# Redesigning a minibinder for a bacterial oxidoreductase domain

The surface this binder covered consisted of a helix, the exposed edge of a strand and the loops beside them, with small nonpolar patches set among charged side chains. It belonged to a bacterial Gfo/Idh/MocA-like oxidoreductase N-terminal domain-containing protein, and the sequence shown may be just one domain of it.

Target sequence: MKVGLIGAGLQARRRARTLNGAELAMIAAANWDEAKLLADEVGCEATANWEEVVERADVEVVIVCTPPHLHAPISIAAMRAGKHVLCEKPLARVPEEAEEIVDVARETKMKLKCGFNLRHHRAIRQAREWLEQGAIGDLGFIR

Starting binder, 89 residues: QQLFLVILTHGGDTAPFLVTESQIKRAVVAWNQYTLEADDDDDDFDVELDFDEPFTVTFTFSSDDDDDDDAARRFFELLRRRIRDLARQ

A model of the two together, with the target as the first chain:
């Protein structure tokens, strides 16, 4: 089982070093020099084309650490290619992309995990408000 | 009408619910909007989509604040109650 890493920023470097080259098949980033430097450091291949990572048969998991506007296109393509996805927050830039990601995860049955920090008390209050609005206001629309 | 299994996890406690796809999408969208507005990386509030039978979506909370632990537990109770009520029809 191997991992493909897409992105070369700070989070991509952290993930690559944790995984080392034995687990990584390929690192992609739009900035070729950054992708190459990181790939040489960990002992794997580099590419400027993230599609190449998604298409590799030996890649089973794709880690997405790009700017947010690319999160949905890459995650969707990866899941449709039979890859599980680990995506850095945020999951998507706009609500429509988040909905599409859910649809594709359901269609393909690939796993997707995306994470962010809770802001202590404020995060809990905000989640509570979302639930209350969703449970009450949306029943009419579901029917 | 297809129902999905939502799993809420906090501090080792889990609570499963059956919900509609529309409810899952709305929860994920709301979660994503929160992450776009958040600027602090101290806590985890993850989402995991796993639609390989059983169909599940997992929301995971963690808290480093004792006062927020009670709030997180109350949130789990509210969410579990709301999802259960919607699923009963």
């Amino acid at each position: 089982m191997k991992v493909g890493l897409i992105g070369a920023g700070l989070q991509a470097r952290r993930r690559a070093r944790t995984l080392n080259g034995a687990e990584l098949a390929m690192i992609a980033a739009a900035n070729w020099d950054e992708a190459k430097l990181l790939a040489d450091e960990v002992g794997c291949e580099a590419t400027a084309n993230w599609e190449e990572v998604v298409e590799r048969a030996d890649v089973e998991v794709v880690i997405v650490c790009t700017p947010p506007h690319l999160h949905a296109p890459i995650s969707i393509a990866a899941m449709r290619a039979g890859k599980h996805v680990l995506c850095e927050k945020p999951l998507a830039r706009v609500p429509e992309e988040a909905e599409e990601i859910v649809d594709v995860a359901r269609e393909t049955k690939m796993k997707l995990k995306c994470g962010f920090n809770l802001r202590h008390h404020r995060a809990i209050r905000q989640a509570r408000e979302w639930l209350e609005q969703g449970a009450i206001g949306d029943l009419g629309f579901i029917r | 009408q297809q129902l999905f299994l939502v799993i809420l996890t906090h501090g080792g406690d889990t609570a499963p619910f059956l919900v509609t796809e529309s409810q899952i999408k709305r929860a994920v969208v709301a979660w994503n909007q929160y992450t776009l507005e958040a600027d602090d990386d101290d806590d985890d509030f993850d989402v995991e989509l796993d639609f390989d039978e059983p169909f599940t979506v997992t929301f995971t909370f963690s808290s480093d604040d004792d006062d927020d632990d009670d709030a997180a537990r109350r949130f789990f109770e509210l969410l579990r109650r709301r999802i259960r009520d919607l699923a009963r029809q």

The binder's first helix lay against the target's P90–R93 loop and P95–R106 helix, while its third strand paired with the target's L112–C114 strand. All structures and binding outcomes here are predictions, with no affinity experiments behind them. Every replacement was in the binder, and each variant was compared with the best design so far.

## Variant 1: F45L and V47L

Taken together, F45L and V47L were predicted to bind the target more tightly than the starting design. Both sat in the third strand. F45 had rested on the target's L118, whereas L45 only grazed K89, C114 and G115. Position 47 kept its backbone hydrogen bond to C114, a bond that needs no particular side chain. The binder shifted, and its D42 gained a backbone hydrogen bond to the target's K89. The leucines may have seated the strand better, and both were carried forward.

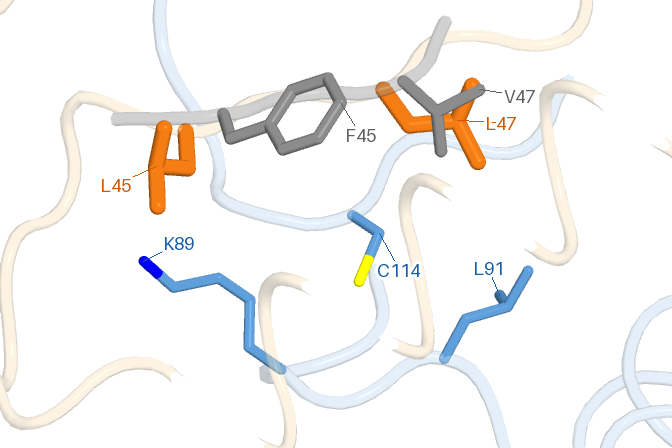
F45L and V47L near the target's K89, L91 and C114, with the old binder laid onto the new pose; old side chains are gray, new ones orange and target residues blue. Dashes in these pictures mark polar contacts in a single prediction; the description keeps to bonds found in a majority of the models.

## Variant 2: T35P, E48D and D50A

When introduced into this binder, T35P, E48D and D50A severely impaired predicted binding. No reliable pose emerged. In the third strand, D50 had formed a salt bridge with the target's K111, which alanine cannot make, and E48 had brushed L112 and K113. T35, near the target's K89 and P90, sat in the first helix, where proline could disrupt the backbone. The causes could not be separated, and the set was dropped.

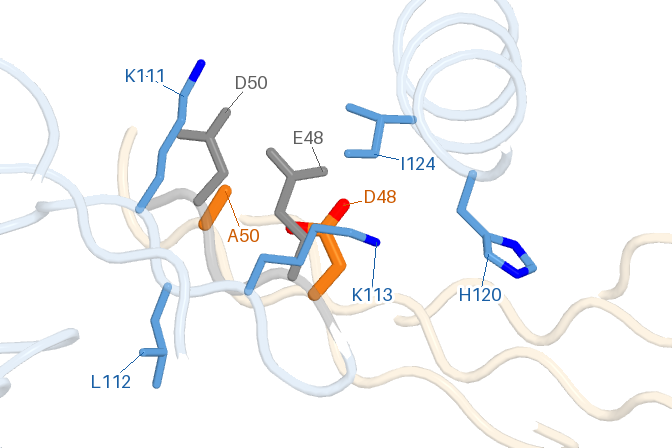
E48D and D50A with the target's K111, L112, K113, H120 and I124.

## Variant 3: I7H and F51L

Per the model, I7H with F51L probably lowered affinity. In the first strand, I7 had lain against the target's I124, but the more polar histidine found no lasting partner. At position 51, leucine kept the target's A105 and R106 but gave up V102. The binder moved, and its D42 lost the bond to K89. Reduced nonpolar contact may explain the decline, and neither replacement was kept.

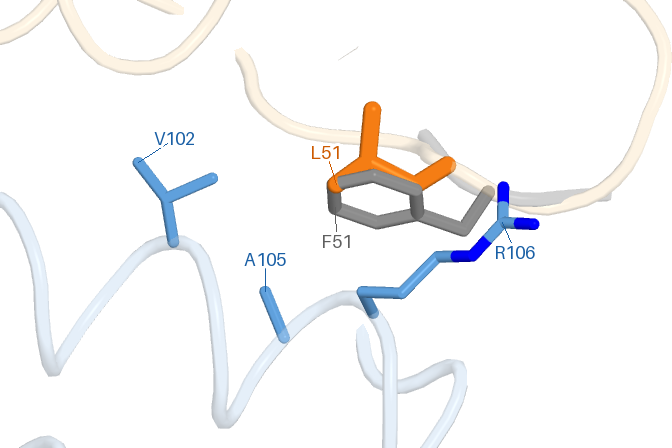
F51L beside the target's V102, A105 and R106, with the old binder laid onto the new pose.

## Variant 4: F51H

For F51H, the computed change in binding was an increase. Histidine left the target's V102, A105 and R106 for K109. As the pose shifted, the binder's F55 took over A105 and R106, and L3 also reached R106, although D42 lost its bond to K89. A smaller, polar ring may have suited the lysine-lined rim while letting another phenylalanine cover the helix. This became the best design so far.

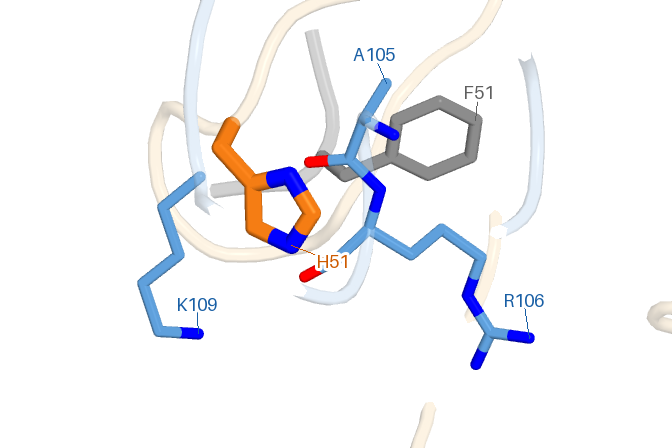
F51H with the target's A105, R106 and K109, the old binder laid onto the new pose.

## Variant 5: V29A

The predicted consequence of V29A for complex formation was a large loss. V29, in the first helix, had nestled against the target's P95 and E99, and with alanine the binder could not be placed with confidence. Valine's branched side chain probably filled space between the helices that a lone methyl group could not. Valine stayed.

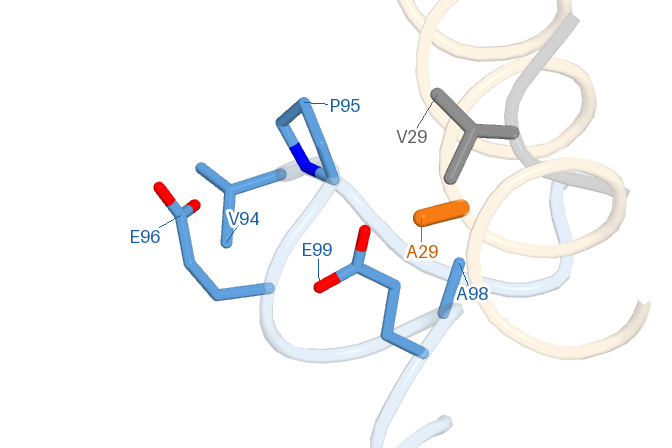
V29A laid onto the earlier design's pose, near the target's P95, A98 and E99.

## Variant 6: Q2E

Taken alone, Q2E was expected to bind less tightly than the best design so far. Q2, in the opening loop, had no steady partner, and glutamate added a salt bridge to the target's R106. The pose shifted, however. The binder's F4 replaced L3 against R106 and E48 reached W130, while D46 left G115 and S62 lost a hydrogen bond to N117. An exposed salt bridge may have been too little compensation, and Q2 was retained.

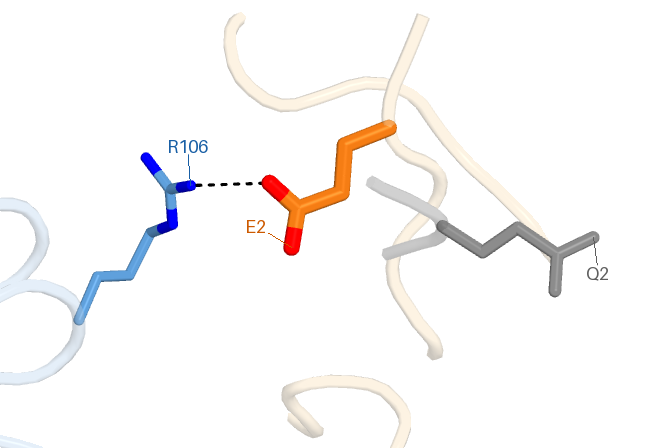
Q2E and the target's R106, with the old binder laid onto the new pose.

## Variant 7: E21L and V57T

Introducing E21L and V57T sharply impaired modelled binding, leaving no dependable pose. E21, in the first helix, had formed a salt bridge with the target's R106 while sitting near the like-charged D103, so leucine removed both an attraction and a repulsion. V57, in the fourth strand, had no stable target contact, but a polar threonine there might have disturbed the binder's own fold. The pair was discarded without showing which replacement mattered.

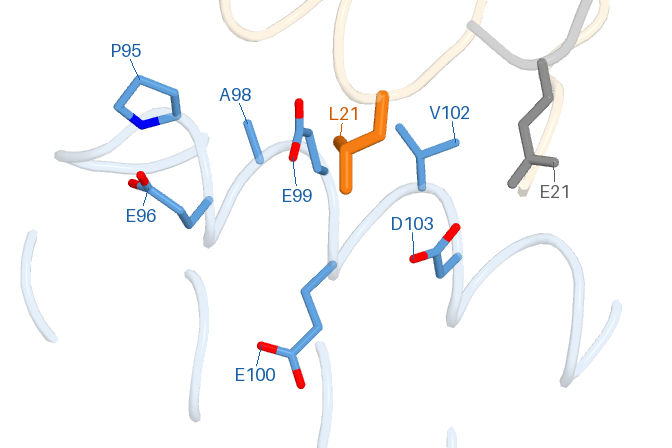
E21L laid onto the earlier design's pose, near the target's E99, V102 and D103.

## Variant 8: E21Q and L49R

According to the model, E21Q with L49R probably cut affinity drastically. No convincing complex formed. Glutamine removed the charge facing the target's D103 and R106. L49, in the third strand, had tucked against the target's V102, A105 and L112 while hydrogen bonding to the L112 backbone. Putting a charged arginine into that nonpolar patch was the likelier problem, though it was not tested alone. Neither replacement went forward.

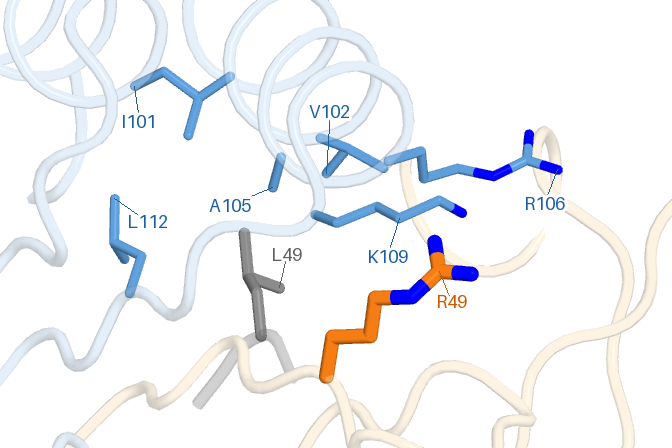
L49R laid onto the earlier design's pose, among the target's I101, V102, A105 and L112.

## Variant 9: F55V

With F55V, predicted binding decreased. The ring of F55, in the fourth strand, had covered the target's A105 and R106, and valine was apparently too short to reach them. In the shifted pose, the binder's L49 left V102 and D46 lost its salt bridge to K113. New contacts from the first strand to the target's R106, A123 and A127 did not make up the difference, so F55 remained.

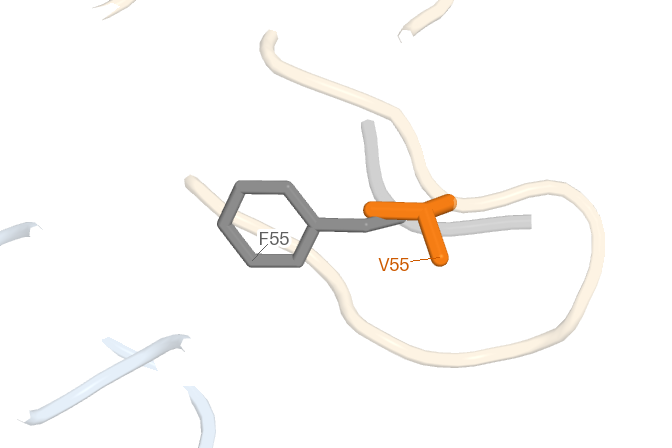
F55V with the old binder laid onto the new pose and no target residue close enough to draw.

## Variant 10: P16T, D46E and R82I

P16T, D46E and R82I together brought a computed gain in complex formation. In the second strand, threonine gave up P16's contact with the target's F141. In the third, E46 kept the salt bridge to K113 but lost D46's links to K89, G115 and N117. Position 82, in the second helix, had no steady target contact either way. The pose shifted, with the binder's F4 replacing L3 at R106. These contacts did not explain the gain, and all three replacements were carried forward.

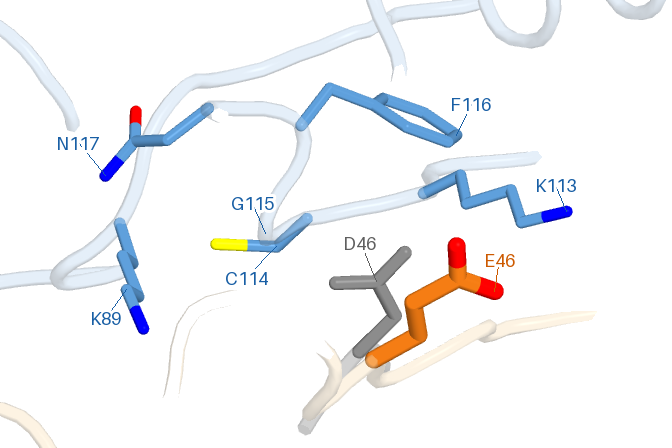
D46E with the target's K89, K113, G115 and N117.

## Variant 11: E21L

On its own, E21L was predicted to bind more tightly than the best design so far. Leucine traded the salt bridge with the target's R106 for packing against that residue, and the binder's H51 now touched R106 too. Arginine's hydrocarbon stem can accommodate a nonpolar neighbour, and removing the negative charge near the target's D103 probably helped. The result cast suspicion on V57T in variant 7, although the binder had changed since then. E21L was kept.

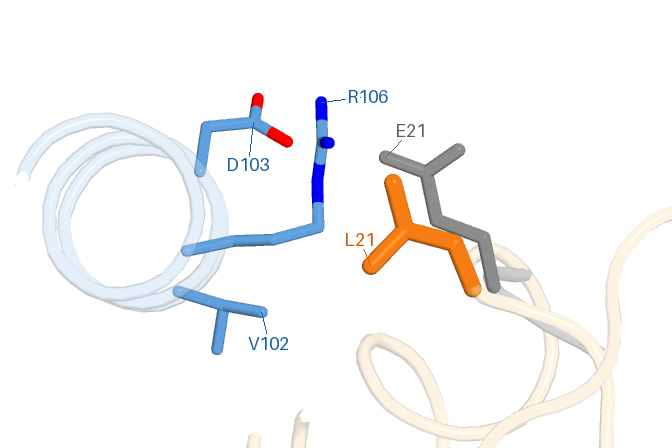
E21L beside the target's V102, D103 and R106.

## Variant 12: V28M and W31F

Placed in this binder, V28M and W31F greatly weakened predicted binding. Both lay in the first helix. Methionine preserved valine's contact with the target's V102, but phenylalanine lost tryptophan's hold on C114. The binder shifted, bringing its I24 to V102 and T35 to P90 and F116, while E46 lost a salt bridge with the target's R122. The smaller ring may have left a gap, or the longer methionine may have displaced the helix. Both were rejected.

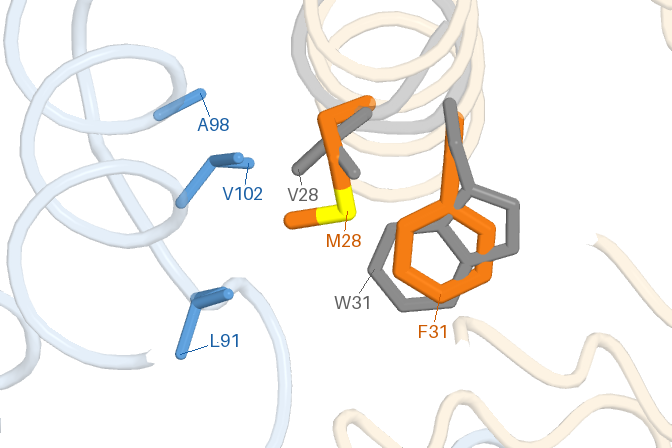
V28M and W31F near the target's L91, A98 and V102, with the old binder laid onto the new pose.

## Variant 13: L36R

The model suggested that L36R lowered affinity steeply. L36, in the first helix, had leaned on the target's P90 and R93, and with arginine no trustworthy pose was found. Leucine suits a proline ring and an arginine stem, whereas the replacement would bring a positive charge up to the already positive R93. Leucine was retained.

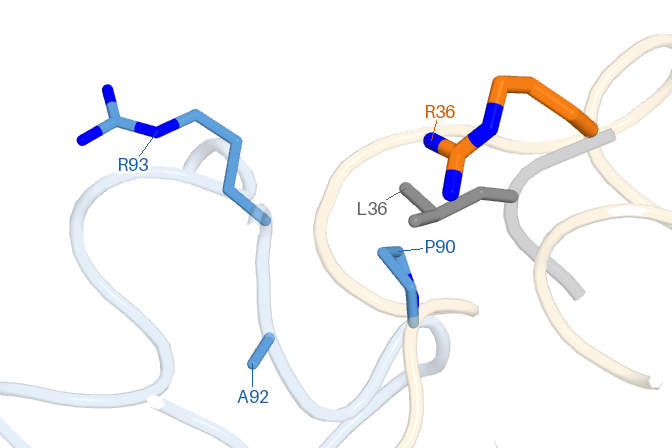
L36R laid onto the earlier design's pose, by the target's P90, A92 and R93.

## Variant 14: D50V and D70A

The computed effect of D50V and D70A was an increase in binding. By now D50 lay against the target's K111 without a salt bridge, and valine kept that contact. Position 70, in the second helix, had no regular target partner before or after. Valine favors strands and can rest on lysine's stem, while alanine favors helices, so either might have steadied the binder. The pair formed the new best design so far.

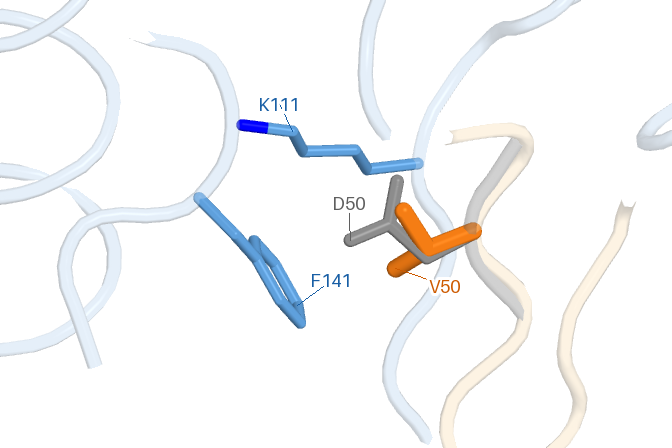
D50V with the target's K111 and F141.

## Variant 15: L36R

Tried alone on the updated binder, L36R was predicted to cause a large loss in complex formation. L36 had still been resting against the target's P90 and R93, and arginine again left the pose unresolved. The repeat supported a local mismatch in charge or shape, and the replacement was dropped.

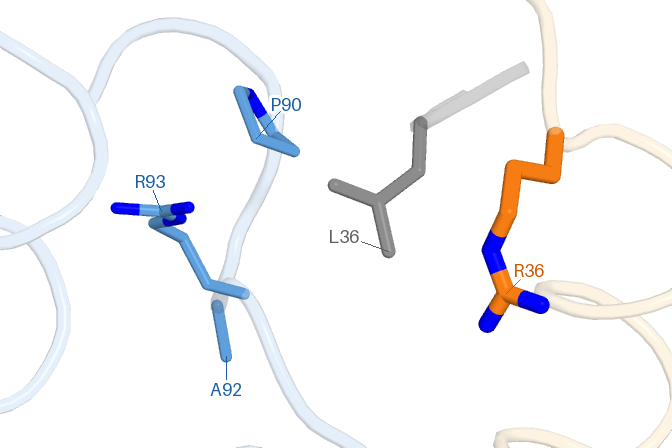
L36R near the target's P90, A92 and R93, laid onto the earlier design's pose.

## Variant 16: L36Y, V50A and E53Q

As a group, L36Y, V50A and E53Q were expected to bind far less tightly than the best design so far. The binder had no credible placement. Tyrosine put a bulky ring where leucine had met the target's P90 and R93, and alanine trimmed the side chain facing K111. Glutamine removed the charge behind loop residue E53's salt bridge to the target's K109. Any of these could have contributed, and none was kept.

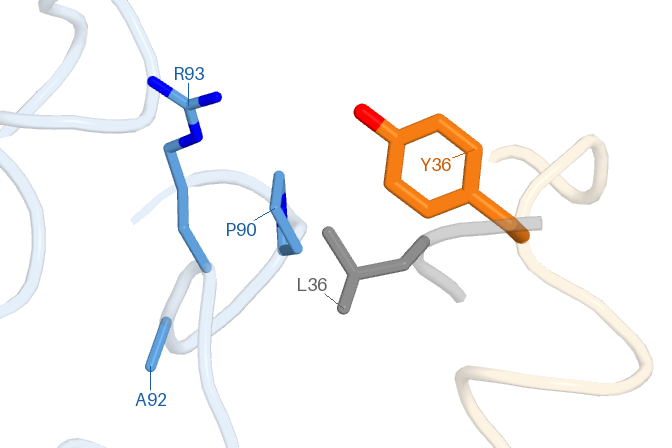
L36Y laid onto the earlier design's pose, with the target's P90, A92 and R93.

## Variant 17: D42Y and E48A

Adding D42Y and E48A impaired modelled binding. Loop position 42, once again hydrogen bonded through its backbone to the target's K89, kept that bond as tyrosine. E48 had lain along the target's K113, whereas alanine only skimmed L112 and K113. The binder's N32, T35 and L36 also lost packing against A92, K89 and R93 respectively, suggesting that the first helix had loosened. The pair was set aside.

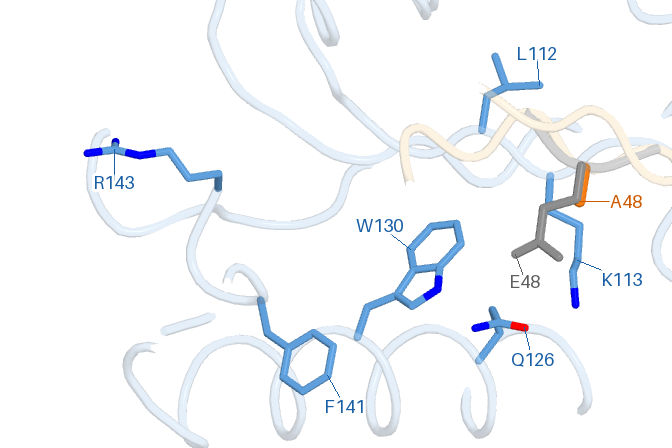
E48A with the target's L112, K113, W130 and F141.

## Variant 18: L49K, D52E and F55L

Per the model, L49K, D52E and F55L probably reduced affinity severely, and no reliable complex emerged. L49 had been seated against the target's I101, A105 and L112, an awkward place for a charged lysine. F55 had covered V102, A105 and R106, while loop residue D52 had only grazed G140. The changes at 49 and 55 echoed earlier losses, but neither was isolated here. All three were discarded.

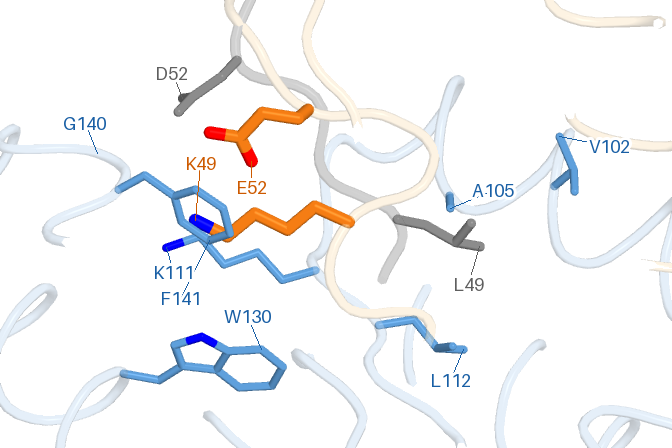
L49K and D52E laid onto the earlier design's pose, near the target's V102, A105, L112 and G140.

## Variant 19: L36R, D43I and H51Y

For L36R, D43I and H51Y, predicted binding fell sharply, with no well-defined pose. Loop residue D43 had touched the target's F116 and N117 and hydrogen bonded to the N117 backbone, which isoleucine's side chain cannot do. H51 had lain against R106 and K109. Since L36R alone had been enough to unseat the binder from P90 and R93, little could be learned about the other two. None was kept.

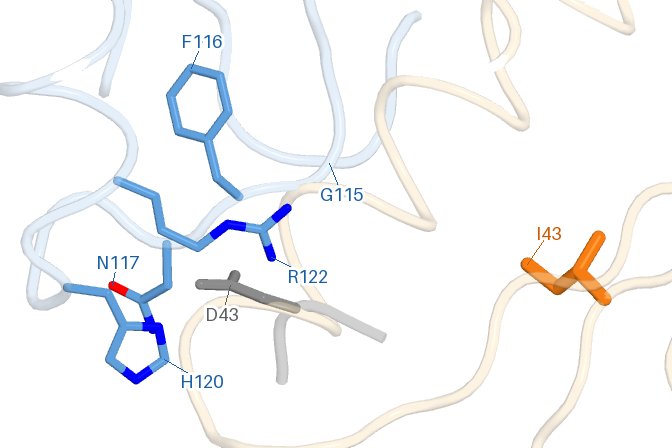
D43I laid onto the earlier design's pose, with the target's G115, F116, N117 and R122.

## The resulting design

The best design overall was variant 14, carrying P16T, E21L, F45L, D46E, V47L, D50V, F51H, D70A and R82I. It was predicted to bind far better than the start, with a confidently modelled interface.

Final sequence: QQLFLVILTHGGDTATFLVTLSQIKRAVVAWNQYTLEADDDDDDLELELVHDEPFTVTFTFSSDDDDDDAAARRFFELLRRIIRDLARQ

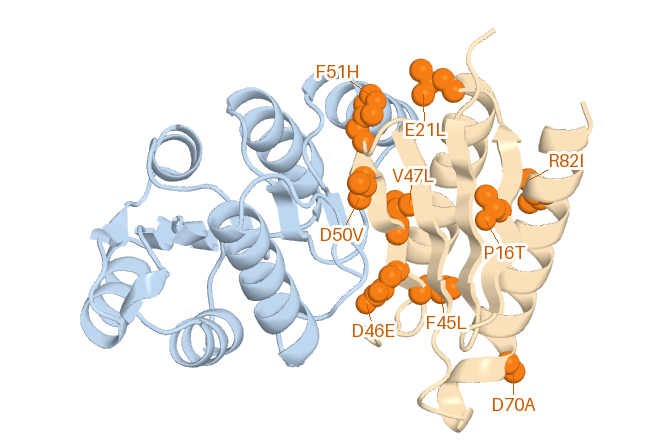
The final complex, with the target pale blue, the binder pale orange and side chains that differ from the start as orange spheres.

## What this target wants from a binder

The predictions favored nonpolar cover for the target's helix and neighbouring loop. The clearest cases were binder V29 against P95 and E99, L36 against P90 and R93, and F55 against A105 and R106. Leucine at binder position 21 did better than glutamate beside the target's D103 and R106, and histidine did better than phenylalanine at 51, near K109. Combined replacements also pointed, less firmly, to keeping V28, W31 and L49.

The favored design paired the backbone of binder positions 47 and 49 with the target's C114 and L112, and its N32 and D43 hydrogen bonded to the target's loops. Charges lined the edges, with binder K25 facing D103, E46 facing K113 and R122, and E53 facing K109.

The predictions argued against shrinking binder positions 29 or 55, placing arginine at 36 and, more tentatively, burying a positive charge at 49. They also gave no reason to chase a salt bridge with the target's R106, which was better served in these models by nonpolar and ring side chains lying against it.